# A minibinder on the sheet edge of an OmpA-like domain

The target is an OmpA-like domain-containing protein from Aequorivita, possibly just one domain of it. The site comprises the edge of a β-sheet, the adjoining sheet face, and nearby loops and helices rich in acidic residues.

Target sequence: MKMTFKLTNLFFILFISMSFYGQNTIEKTIHFDKNSYKLDNIDLIEISKIAKLLDSPDFSFLKIFAYSTISGTENYNFELSKKRAFSVFNEIEKLNSIDKSKFYMTWIGESDDTYDLHYNDAHSQQSCVDIIVYLESNK

Starting minibinder, 67 residues: MISREELKKKFQEFIDLFAEKKKNKLLLMKKLMKDILYPLMVGYDPETGKFVVEVWDEEKDEWVPLE

Predicted structure:
């Protein structure tokens, strides 16, 4: 729904952007121990919730972003981020088949900065995988 | 979904910014790709210094190089 933005009583052709709320996201962050790509029971519960969203009639797209700390060599951090990405991907696939035409995944190795999708950068956490589910709310 | 040409343009912008050694490489990737809904697998290979980018080919049922 790309042209679904602007609107008003006066700007009928522009109402599209205001109704654009149809692109909702649900985001989850999986945190890993140092040098680990192991998923614990809490992680598996969160992943199960993500897998169920793939069956939603509103489901639009799935993205997985994986990274690591900068404590190892670049090759080590690259491989670790890849293992983390695939650990999450494989767990979702075990529970529900991922439509690859609606899927994006990246692993870029080390992150040299603090990040947080929901908070300021006060929580420095570079050993994680971010999962973003896109939903279209206008059926 | 954006066109393949627009996707390549967006990715080149990211590559250029990435090469400038800017901070928050992951955050930059997320911001640039936030609204792009395109079936990709993207890995950065530090040995070659290049991104390995694959797109899903529905006819072949496999990931193939973008290009």

Computation, not experiment, underlies every structure and every effect on binding described here.

The binder's first strand, through L40, V42 and Y44, pairs with the target's edge strand at F103, M105 and W107. Its second helix lies across target K63, F65 and Y67. Each design is made from the parent sequence, meaning the best so far, and replacements are always in the binder.

## The second helix and its surroundings

K23G removes a loop side chain that only grazes target D112 and D113. After this replacement, the binder is predicted to show about the same affinity as the parent sequence, which is retained. G23 makes no lasting contact, so the lysine probably contributes little despite the nearby acids.

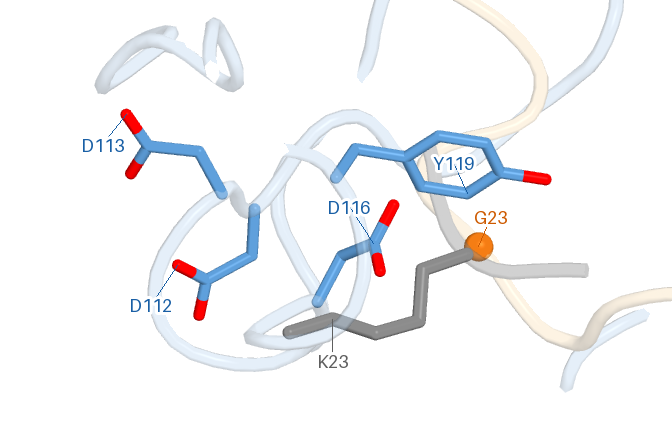
K23G near target D112 and D113, with the old side chain gray, the new one orange and target residues blue. These views use one predicted model apiece and draw its polar contacts as dashes; the discussion ignores those that don't recur across predictions.

K34R and L37P come together. Binder K34 hydrogen-bonds through its backbone to target K63 and Y134, while L37, just past the helix, rests against target F61 and Y134. What the pair produces is much weaker predicted binding, with no reliable placement on the target. Proline may distort the helix exit, though this design cannot separate the two replacements.

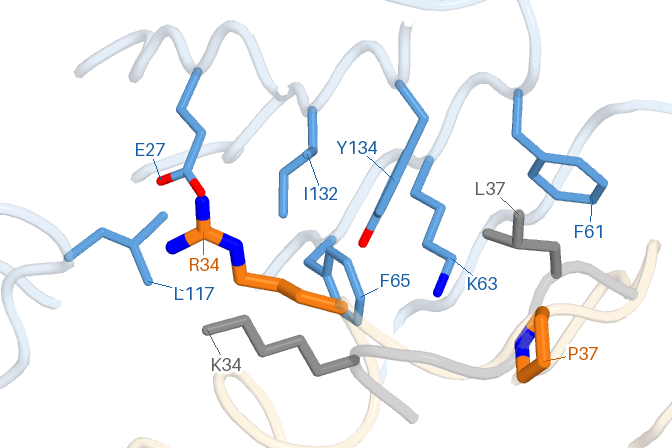
K34R and L37P laid onto the parent pose, near target F61, K63 and Y134.

W56Y shrinks an aromatic on the second strand that lies against target K100 and S101. By the model's reckoning, the variant is about as good a binder as the parent sequence, which stays. Y56 touches the same residues, suggesting that the smaller ring suffices.

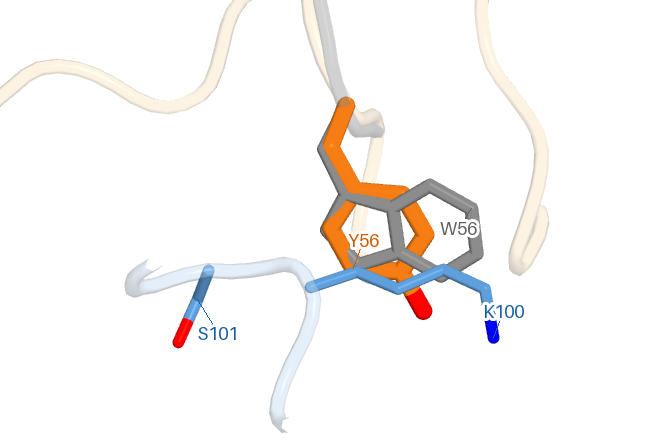
W56Y beside target K100 and S101.

## The helix and the paired strand

L26N changes a helix residue lying against target Y67, I108 and S111, and M41L changes a strand residue touching target F86 and W107. In comparison to the parent sequence, the binder carrying both shows a predicted gain in affinity, and both are carried forward. N26 keeps the leucine's neighbours and adds a hydrogen bond to the backbone of target E110, while L41 settles against target F103, M105 and W107. An amide may suit the polar loop, and leucine may fit the strand junction more closely; either could account for the gain.

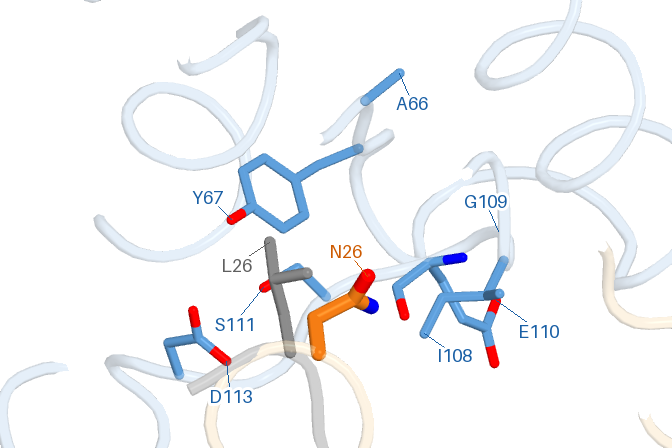
L26N among target Y67, I108, E110 and S111.

The next design combines D35T, L37W, V42I and E58A. Binder D35 brushes target K63, L37 touches target F61 and Y134, V42 pairs with the edge strand and contacts its Y104 and T106, and E58 hydrogen-bonds to target S101. Set against the parent sequence, the variant's computed binding is inferior. W37 additionally reaches target Q23 and K63, but I42 keeps only the backbone pairing, and T35 and A58 make no lasting contact. Those losses may outweigh the larger ring's reach.

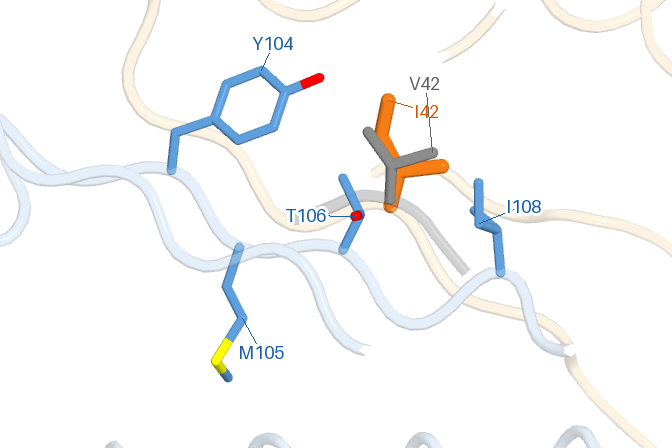
V42I beside target Y104, M105 and T106.

K34R now comes alone, at the helix position whose backbone bonds to target K63 and Y134. After this replacement, the binder is expected to gain affinity, and R34 joins the parent sequence. The backbone bonds persist, and the guanidinium forms a salt bridge with target E27, the likely source of the gain. This also points to proline as the trouble in the earlier pair.

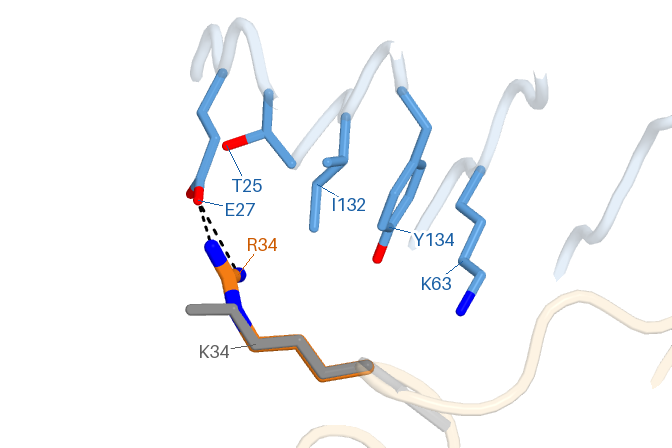
K34R near target E27, K63 and Y134.

N26Q and V42L each add a carbon. Binder N26 hydrogen-bonds to target S111 and the E110 backbone, while V42 sits against target Y104 and T106. What they produce is far weaker modelled binding, without a dependable pose. A longer amide could overshoot its partners, or leucine could crowd the paired strands.

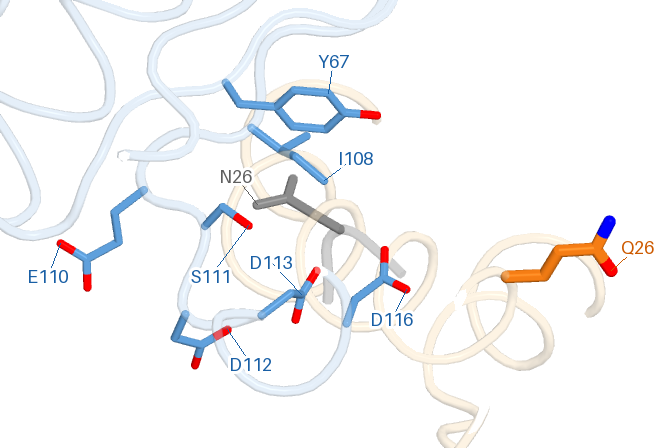
N26Q laid onto the parent pose, near target Y67, E110 and S111.

R34S replaces the arginine bridging to target E27, and L41V shortens the leucine against target F103, M105 and W107. By the model's reckoning, this is a much weaker binder than the parent sequence. No trustworthy complex emerges, but both side chains are plausibly too short to maintain those contacts.

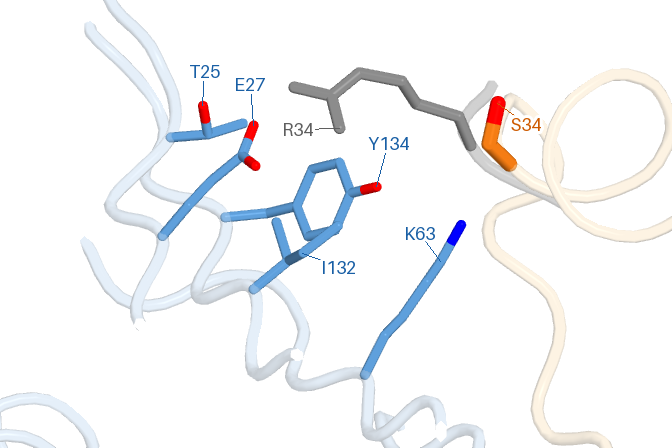
R34S laid onto the parent pose, near target E27, K63 and Y134.

## The flanks of the paired strand

W63Q replaces the third-strand tryptophan that leans on target K100 and F103. Compared with the parent sequence, the binder carrying it shows a large predicted loss of affinity and cannot be placed reliably. Glutamine probably cannot substitute for a broad ring against a phenylalanine and a lysine's aliphatic stem, and the tryptophan may also support the binder's fold.

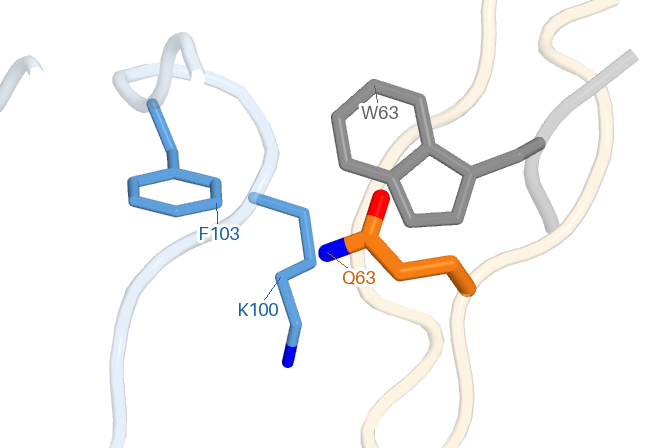
W63Q laid onto the parent pose, beside target K100 and F103.

N24A, R34K, L40F and P46D span the interface. Binder N24 bonds through its backbone to target D112 and D113, R34 bridges to target E27, L40 pairs with the edge strand beside its Y104, and P46 nestles against target E74, N75 and F78. Set against the parent sequence, predicted binding is far inferior, and the pose is uncertain. Reverting the arginine presumably costs something; an aspartate near target E74 and a bulky ring on the strand may add to that.

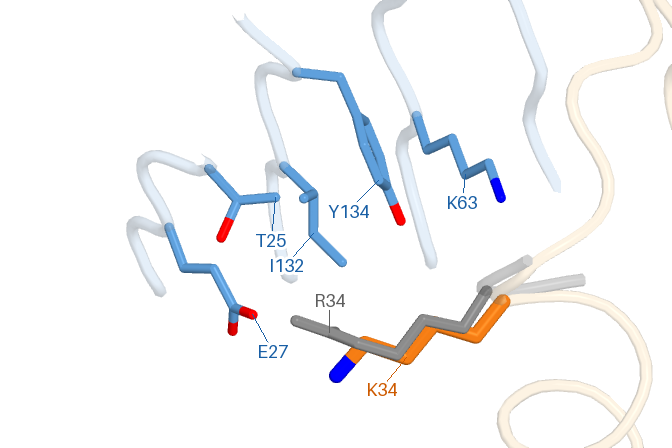
R34K near target E27, K63 and Y134.

L37Y alters the loop contact with target F61 and Y134, while L41M restores methionine where leucine touches target F103, M105 and W107. After both, the binder is predicted to lose much affinity. Y37 keeps its neighbours and hydrogen-bonds to target Q23, while M41 returns to target F86 and W107. Lost packing along the edge strand is a plausible cause, although the tyrosine may share responsibility.

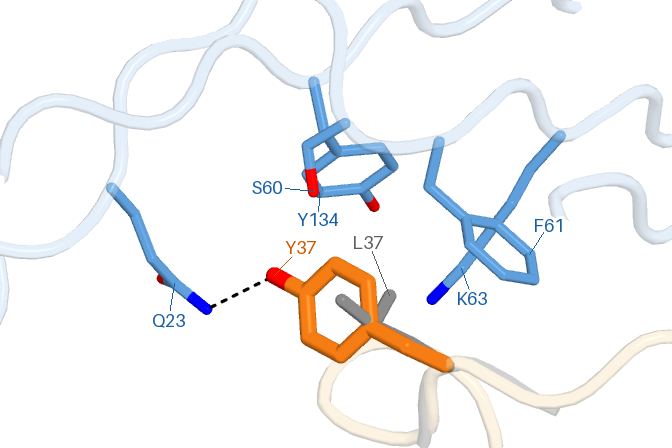
L37Y among target Q23, F61 and Y134.

## The ends of the helix and the sheet edge

K25R, L27M, R34D and L37A alter both ends of the second helix. At its start, K25 contacts target I108 and the E110 backbone, and L27 skims target D116. At its exit, R34 bridges to target E27, and L37 touches target F61 and Y134. What this set produces is tighter predicted binding, and all four are carried forward.

Binder R25 now forms a salt bridge with target E74 and backbone hydrogen bonds to target S111 and D113; the M27 backbone also bonds to that aspartate. D34 bridges to target K63 and hydrogen-bonds to target Y104, which A37 just brushes. The unchanged N26 picks up target D130. The charge reversal at binder position 34 seems to be accommodated by a change of partner, but no single replacement can take the credit.

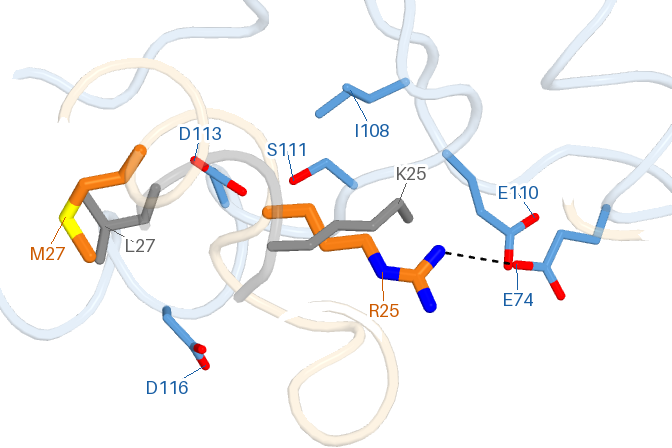
K25R and L27M near target E74, S111 and D113.

F18E, K23R, V42T and Y44F come next. Binder F18, on the first helix, and Y44 both touch target I108, K23 touches target D112, and V42 touches target T106. By the model's reckoning, the variant is a far weaker binder. The strands stay paired, F44 keeps the tyrosine's contacts, and T42 adds hydrogen bonds to target Y104 and T106. However, E18 disengages, R23 makes only glancing contact, and R25 loses its salt bridge. New polar bonds apparently fail to repay the lost nonpolar cover and charge pairing.

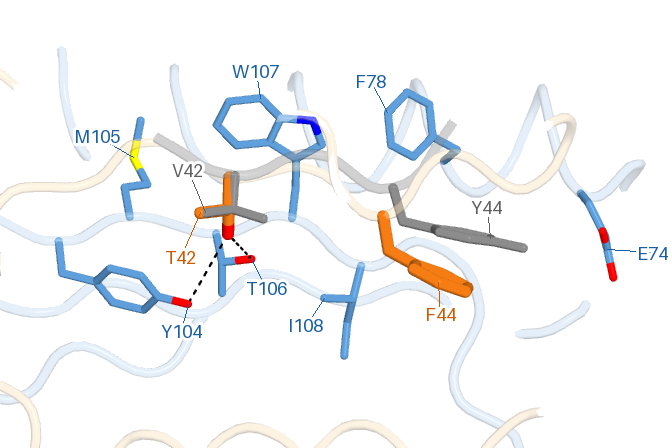
V42T and Y44F along target Y104, T106, W107 and I108.

L40I and Y44F change strand residues that pair with target M105 and W107 respectively. Compared with the parent sequence, this binder shows a large computed loss of affinity. I40 gains contacts with target F103 and Y104, but F44 no longer touches target I108, and binder N26 loses its bond to target D130. A change on the strand may thus disturb the seating of the helix.

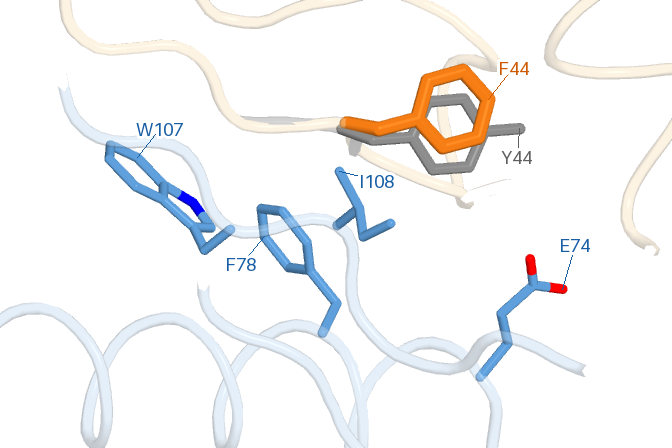
Y44F near target F78, W107 and I108.

K23V, N26H, D34S and E47L all replace polar residues. Binder K23 touches target D112, N26 bonds to target D130, D34 engages target K63 and Y104, and E47 touches target N75. Set against the parent sequence, modelled binding is far inferior. The binder shifts: H26 still bonds to target D130, but S34 offers only backbone bonds, V23 disengages and L47 scarcely makes contact. Losing the salt bridge, along with backbone bonds to target S111 and D113, may explain the drop.

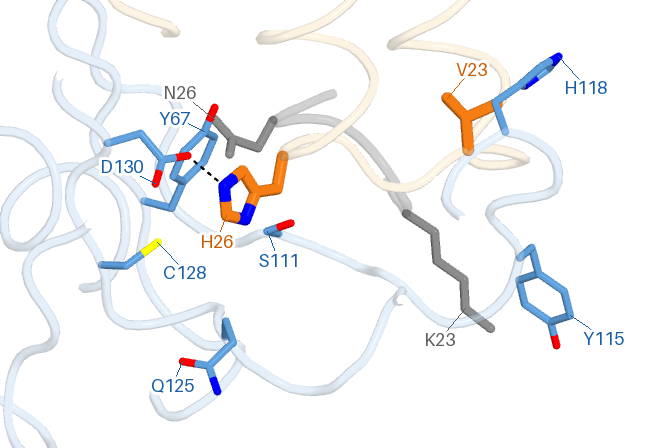
N26H and K23V near target Y67, Y115 and D130.

## The paired strand and the helix exit

L40I is now made alone, where the leucine's backbone pairs with target M105. After this replacement, the binder is expected to show a large loss in affinity. I40 keeps the pairing and touches target Y104, but the hydrogen bonds from binder D34 to that tyrosine and from binder N26 to target D130 disappear. Branching next to the backbone may displace the helix, and this replacement could suffice to explain the earlier loss with Y44F.

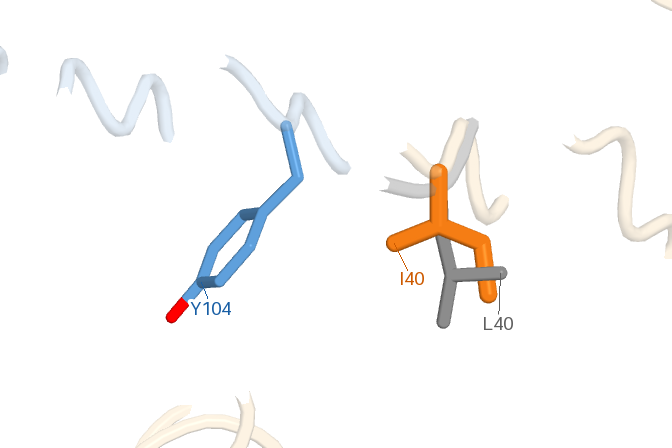
L40I beside target Y104.

D34L replaces the aspartate engaging target K63 and Y104, and V42I enlarges the valine against target T106. What they produce is much weaker predicted binding. L34 touches target F65 and holds target K63 only by a backbone bond, while I42 stays paired and adds contact with target Y104. The extra nonpolar contact seems a poor exchange for the salt bridge, though isoleucine may contribute to the loss.

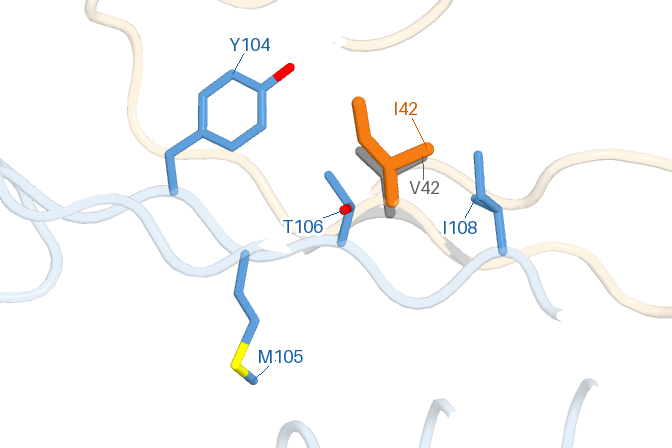
V42I near target Y104, T106 and I108.

I36V trims a helix residue with no lasting target contact. By the model's reckoning, the variant is a weaker binder than the parent sequence. V36 is equally detached, so direct contacts do not explain the result. Binder N26 loses its bond to target D130 and V42 its packing against target T106, hinting at an effect through the binder's own core.

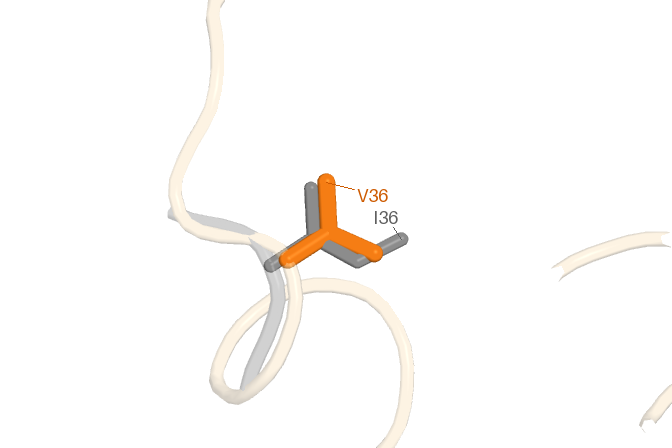
I36V, with no target residue close enough to be drawn.

## The whole interface

The best design carries K25R, L26N, L27M, K34D, L37A and M41L relative to the start. It is predicted to bind far better than the starting minibinder, and its interface is modelled with confidence.

Final sequence: MISREELKKKFQEFIDLFAEKKKNRNMLMKKLMDDIAYPLLVGYDPETGKFVVEVWDEEKDEWVPLE

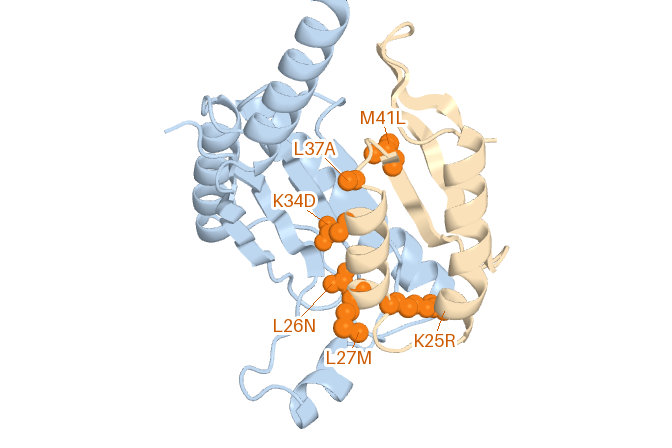
The final complex, with the target pale blue, the binder pale orange and side chains that differ from the start as orange spheres.

The predictions favor a binder that extends the target's sheet, pairing L40, V42 and Y44 with target M105 and W107 and packing L41 against those same residues. On the flanks, they favor tryptophan at binder position 63 against target K100 and F103, while position 56 accepts either tryptophan or tyrosine. The best design also keeps nonpolar cover: F18 on target I108, M29 and M33 on target F65, and P46 on target F78.

Along the helix, the favored side chains have specific polar partners: R25 with target E74, N26 and K30 with target D130, and a charged residue at position 34, either arginine reaching target E27 or, in the final context, aspartate reaching target K63.

The predictions argue directly against L40I, W63Q and I36V. They also disfavor proline or large aromatics at binder position 37 and departures from valine at position 42, though only in combination with other replacements. At this sheet edge, even a conservative change of shape can cost predicted affinity while the backbone pairing stays intact.